# Reshaping a minibinder against a plant GDSL esterase/lipase

The surface covered by this binder is an exposed β-strand edge and the neighboring helices of a GDSL esterase/lipase from rosids. The binder has 65 residues. All structures and binding effects here are inferred by computation, not observed in experiments.

Target sequence: MFDIGQNDLAGAFYSKSYYQIVASIPTTLFEFENGIKRLYDEGARNFWIHSTGPLGCLAQNVAKFGTDPSKLDELGCVIGHNQAAKLFNLQFHALTKKLQAQYADSNITHVDIYTIKSNLVANYSRYGFEQPIMACCGYGGPPLTVTAKVCNDSTEYVNWDGIHYTEAANQYLNTAC

Starting binder: MATFFFSVVADFPDDRRVFVSFKLTVGDSGPTLEIDVAVFDEDDDDPEFKTFDSIDALIEFIRSL

Predicted complex (target, then binder):
Amino acid sequence: MFDIGQNDLAGAFYSKSYYQIVASIPTTLFEFENGIKRLYDEGARNFWIHSTGPLGCLAQNVAKFGTDPSKLDELGCVIGHNQAAKLFNLQFHALTKKLQAQYADSNITHVDIYTIKSNLVANYSRYGFEQPIMACCGYGGPPLTVTAKVCNDSTEYVNWDGIHYTEAANQYLNTAC
Amino acid sequence: MATFFFSVVADFPDDRRVFVSFKLTVGDSGPTLEIDVAVFDEDDDDPEFKTFDSIDALIEFIRSL
């Protein structure tokens, strides 16, 4: 019998995958910090660092973890995954401040990708779209259920970088996304 | 299993700019890292991406530029 008294309210909103994401945050931050240090050692001195987007709005996560409608927010995104992303971004922001102090001869800028992408998802919802922007971006609308996997692969290929995504977002009315 | 996507745009003193995208997957077998890199020059708006499975490989590529 487990006696974890403070988890009963948190357990009402969060799944096993939320816990797995949260437990993975320290490893993720360590690898990112190492990547920045290694680029600095090679001479990089200006960094625009993009935090994670709303993970709960990725089509793959909605397809896998959103089958219970009570786990979804008003935009159709998985509540627990987005809360884990917010927690990651809080710690990620603290890491960028640490790196800026450590590498004082560098300029380290944090880009709030979460807010940018969350606004795009919300706008798509107001236009009557039923699919997360992460699922549709790059393909112009999926007639089949494979959207989550294909969009996830295309998102990886397009690289969530803020520069490319920002241009695509400004022009998505002219393309399929 | 948990998958994270995050990225950085880094500028070097010699005006090189690299876009580095990280995909970190943390599962039962430990962490797996996939790194996509694009290097832009001033007249290329369709950069080719290269993929690496470690930060060491990323750095060897950066050094080769």

The binder's first strand pairs with target residues R45 to H50, its second strand faces a target helix, and its own helix lies across target R38 and E42. Each trial is compared with the parent sequence, the best design up to that point. Replacements always refer to the binder.

## M1→N, A10→N and L24→S

Do these replacements weaken or strengthen the predicted association? They weaken it greatly. N1 loses the backbone hydrogen bond to target Q20. In the first and second strands, N10 still meets target F47 and S24 hydrogen-bonds to target T28, but both put polar groups where hydrocarbon used to sit, which may be costly.

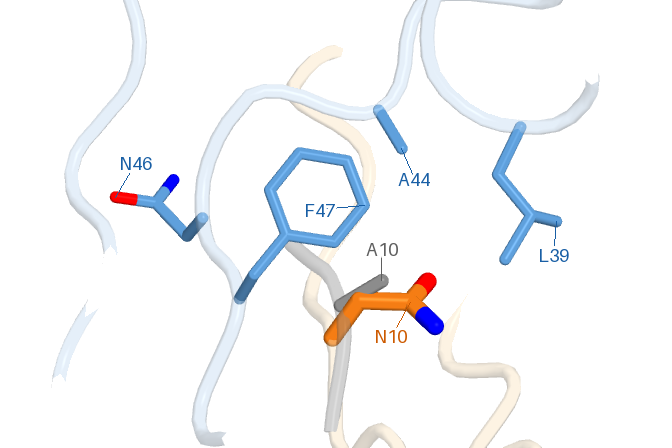
A10→N near target L39, A44, N46 and F47, with the old side chain gray, the new one orange and the target blue. Each close-up shows one of several predicted models, with close polar atoms joined by dashes; the text goes by what most predictions agree on, which may be fewer bonds.

## M1→S, A2→I and F5→E

Is this a neutral change for modelled binding? No, it is beneficial, and the variant becomes the parent sequence. At the start of the first strand, A2 met only target I21, whereas the larger I2 also reaches F65 and H81, plausibly filling a hydrophobic recess. S1 gives up the bond to target Q20, and E5 keeps the backbone bond to T52. The binder also resettles, bringing its D28 into a salt bridge with target K16, so no single replacement can claim the gain.

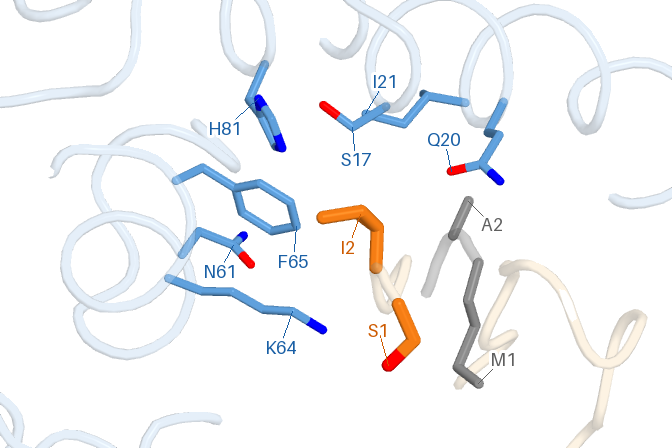
A2→I and M1→S near target Q20, I21, K64, F65 and H81.

## D11→H, D28→N and L33→F

Does this set raise predicted affinity? No, it lowers it. H11 preserves the strand pairing but loses contact with target W48. In a loop, uncharged N28 lets go of target K16 and Q20, while third-strand F33 gains contact with target E31. The losses may outweigh that addition.

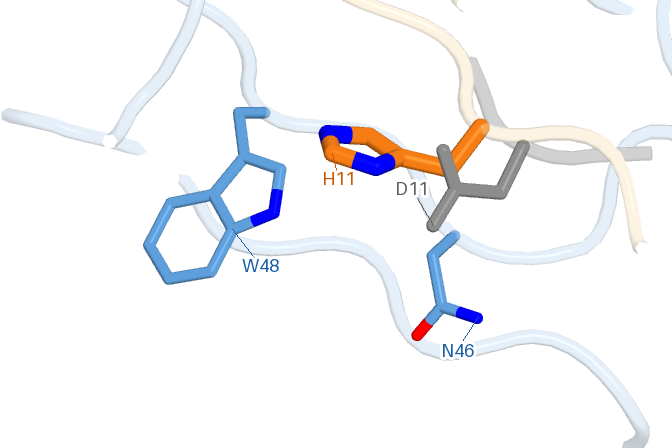
D11→H beside target N46 and W48, with the old binder superposed on the new pose.

## F22→L and I62→H

Is this variant expected to lose or gain affinity? It loses. Second-strand L22 still touches target F32, though without an aromatic ring. In the helix, I62 only grazed target L39 and E42, and H62 makes no lasting contact. Binder V8 also leaves target I36 and I49, suggesting a looser hydrophobic center.

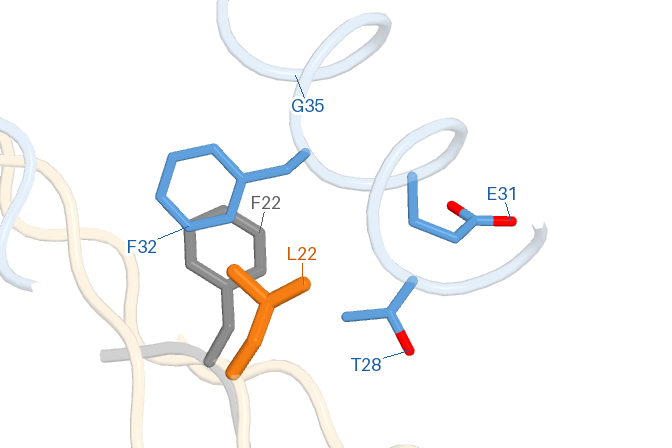
F22→L near target T28, E31, F32 and G35.

## S7→T, F19→W and I59→A

Is the modelled association weaker or stronger? Weaker. T7 keeps serine's hydrogen bonds to target H50, and second-strand position 19 stays off the target. Shortening helix residue 59 preserves contact with target E42 but removes it from R38, one possible cost.

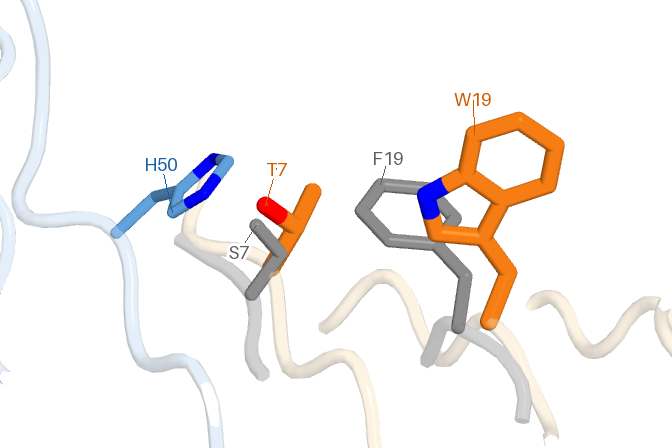
S7→T and F19→W, with target H50.

## F4→G, E5→F and A10→K

Are these first-strand replacements neutral for predicted binding? No, they are severely detrimental. Glycine removes the side chain that lay against target I21, L55 and F88. F5 engages target H50 in place of T52, and K10 loses alanine's contact with target F47. Stripping away so much hydrophobic contact is a likely explanation.

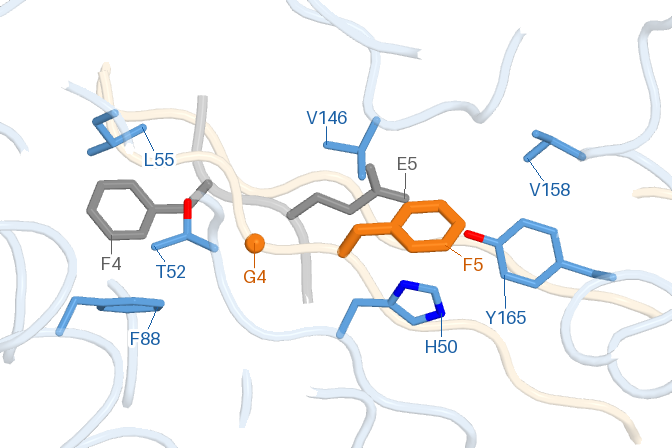
E5→F and F4→G near target H50, T52, L55 and F88.

## F22→W and R63→V

Does computed affinity improve here? No, it falls. W22 still meets target F32. In the helix, V63 escapes the like charge of target R38 but forfeits the salt bridge to E42. Both smaller and larger residues at position 22 have now fared worse, though neither was tested alone.

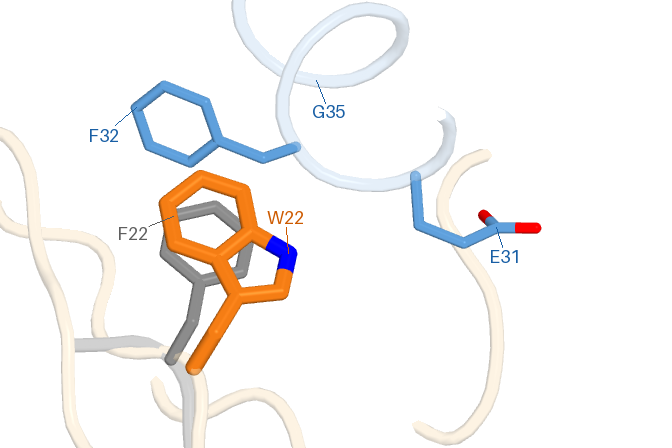
F22→W near target E31, F32 and G35.

## F4→L and D28→N

Would you expect a loss or a gain of affinity? The prediction shows neither, and the parent sequence stays. Leucine reaches the same target residues as phenylalanine, I21, L55 and F88, so this site seems not to need a ring. N28 trades the salt bridge with target K16 for a hydrogen bond, suggesting that the charge is dispensable too.

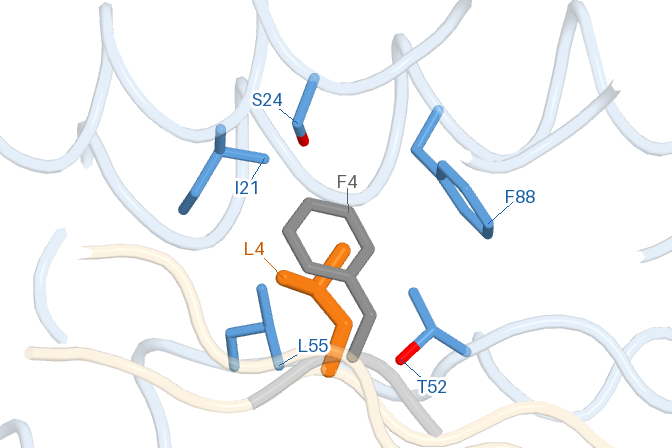
F4→L near target I21, S24, L55 and F88.

## L24→W and F49→Y

Does this pair weaken or strengthen the computed association? It strengthens it, giving a new parent sequence. L24 touched only target T28, while tryptophan's broad ring spreads across T27, T28 and E31 on the target helix. Loop residue 49 has no persistent target contact before or after. W24 is the more visible explanation, but the two are not separated.

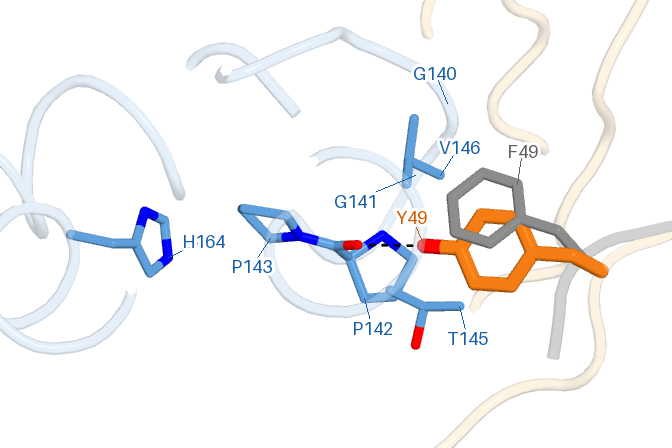
F49→Y near the target segment G140 to V146 and target H164.

## E5→D and F19→M

Is this change predicted to be neutral? No, it is detrimental. D5 retains the backbone bond to target T52, and M19 remains off the interface. The binder moves slightly in its contacts, with I2 leaving target S17 and F4 leaving T28, but the replaced residues offer no clear explanation.

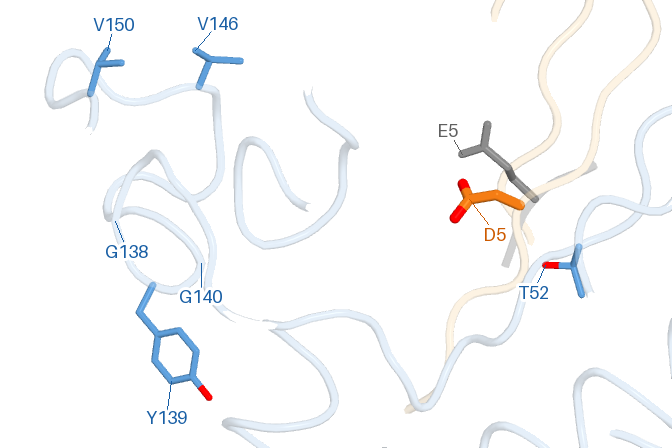
E5→D near target T52, Y139 and V146.

## I2→L, S7→I and Y49→F

Do these replacements bring a gain in modelled affinity? No, they reduce it. L2 keeps target I21 and H81 but misses S17 and F65, so the branching of the side chain may matter. I7 maintains backbone pairing with target H50 but has no hydroxyl to offer it. Residue 49 stays clear of the target.

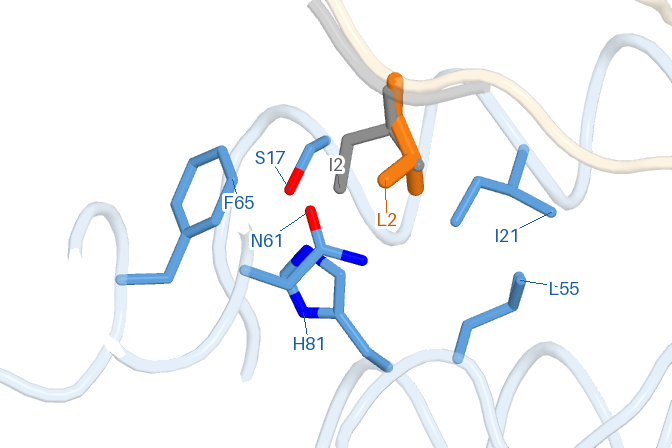
I2→L near target S17, I21, F65 and H81.

## F4→G and A38→V

Does predicted affinity go down or up? Down. G4 abandons target L55 and F88, and binder I2 is displaced from target I21 and H81. Third-strand residue 38 has no regular target contact in either form. This second setback with glycine supports a need for hydrophobic bulk at position 4.

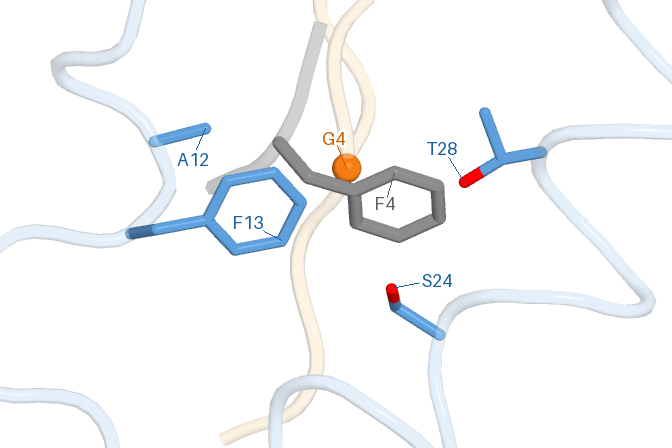
F4→G near target A12, F13, S24 and T28, with the old binder superposed on the new pose.

## S21→E and D56→K

Do these charge changes weaken or strengthen the expected association? They weaken it sharply. Helix residue D56 formed a salt bridge with target R38, and lysine both breaks it and places a positive charge nearby. That is the likeliest cause, although E21, off the interface in the second strand, could affect the binder itself.

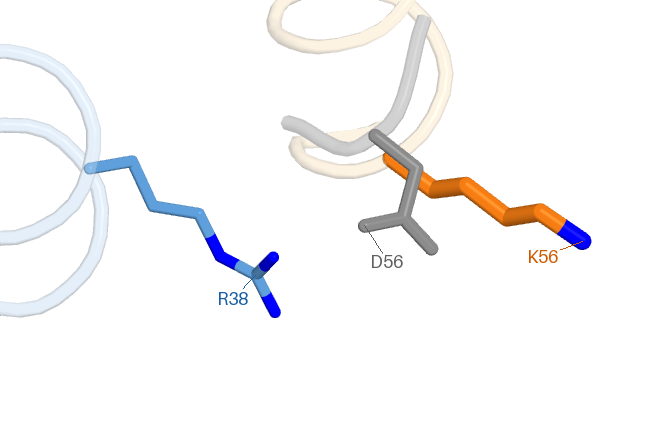
D56→K with target R38.

## S7→V, P13→V and Y49→F

Is this combination neutral in the model? No, it is detrimental to binding. V7 loses the side-chain hydrogen bond to target H50, and loop residue V13 gains a backbone bond to target G43 without rescuing the design. F49 again makes no contact. Threonine, isoleucine and valine at position 7 all appear in poorer variants, so β-branching may fit badly there, though Y49→F accompanies two of them.

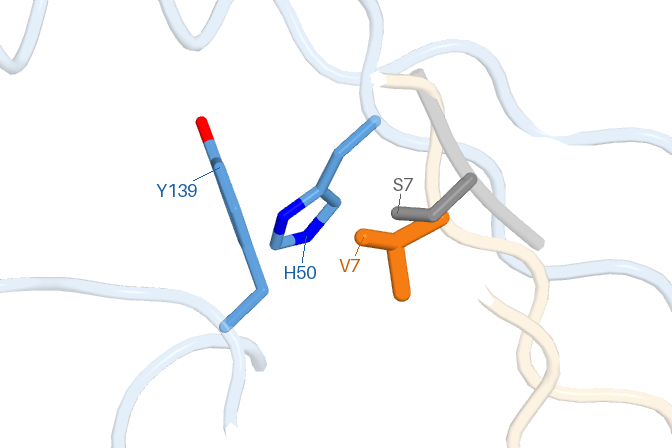
S7→V near target H50 and Y139.

## F4→I and F19→Y

Does this pair improve predicted affinity? No, it is about unchanged, and the parent sequence is kept. I4 holds target L55 and F88 and exchanges T28 for I21, while Y19 stays away from the target. Like leucine, isoleucine appears to supply enough hydrophobic surface.

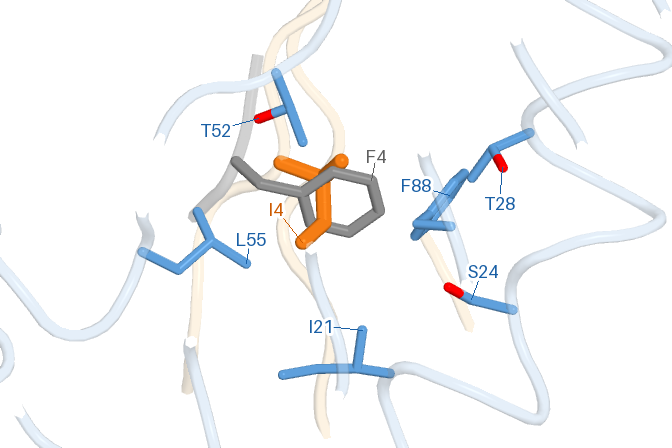
F4→I near target I21, T28, L55 and F88.

## F6→Y, F19→L and R63→G

Is a loss or a gain of affinity predicted? A loss. First-strand Y6 remains among target F32, F88 and F92 but leaves T28, and its hydroxyl may suit that nonpolar pocket poorly. L19 does not engage the target. G63 removes the salt bridge to target E42 and may also destabilize the binder's helix.

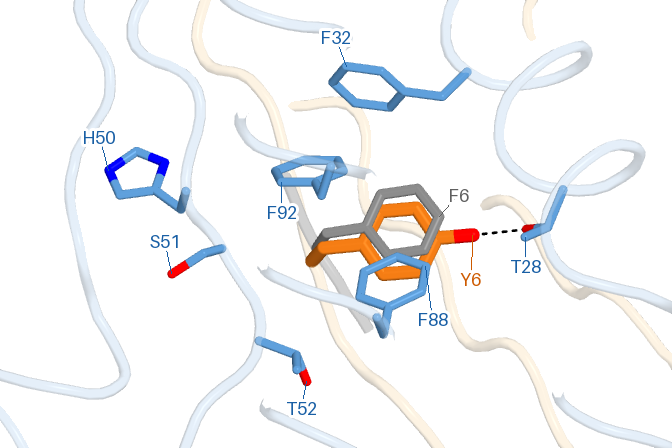
F6→Y near target T28, F32, F88 and F92.

## F6→A, S7→G and D36→E

Is the modelled association weakened or strengthened? Neither, so the parent sequence stands. A6 keeps target F32 and F92 but loses T28 and F88. G7 retains only backbone pairing with target H50, and third-strand E36 brushes target H164. A new backbone pairing between binder E5 and target T52 may compensate. Neither the ring at 6 nor the hydroxyl at 7 appears essential in this combination.

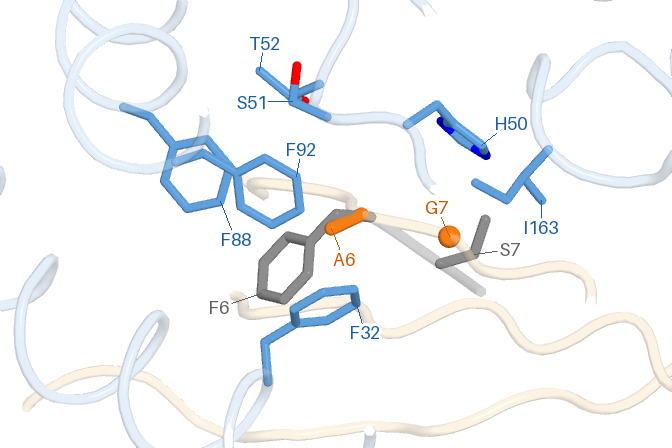
F6→A and S7→G near target F32, H50, F88 and F92.

## What the target asks of a binder

The best design carries M1→S, A2→I, F5→E, L24→W and F49→Y. It is predicted to bind far better than the starting binder, with a confidently modelled interface.

Final binder: SITFEFSVVADFPDDRRVFVSFKWTVGDSGPTLEIDVAVFDEDDDDPEYKTFDSIDALIEFIRSL

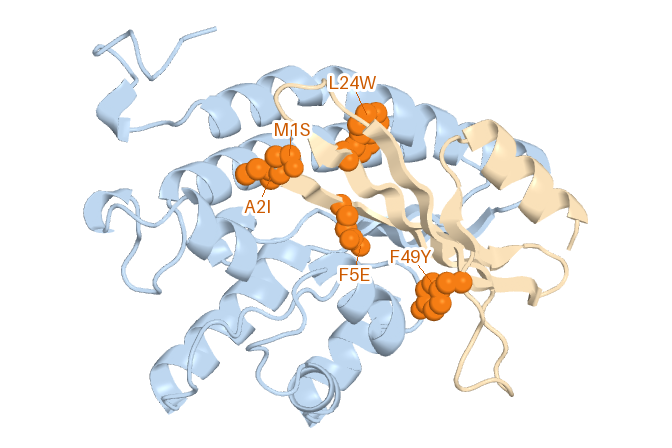
The final complex, with the target pale blue, the binder pale orange and the side chains that differ from the start as orange spheres.

The predictions favor a first strand whose backbone pairs with the target's edge through binder positions 7, 9 and 11, with nonpolar side chains directed at the neighboring surface. That means isoleucine at 2, phenylalanine, leucine or isoleucine at 4, and a nonpolar residue at 6. Serine or glycine suits position 7, and the best design retains V8, A10 and F12.

On the second strand, the models favor F22 against target F32 and W24 across target T27, T28 and E31. On the helix, they favor complementary charges, D56 for target R38 and R63 for target E42, with I59 between them.

Avoid glycine at 4, β-branched residues at 7, polar residues at 10, a positive charge at 56 and loss of the arginine at 63. Each of these comes from trials with several replacements, so they are leads to test individually.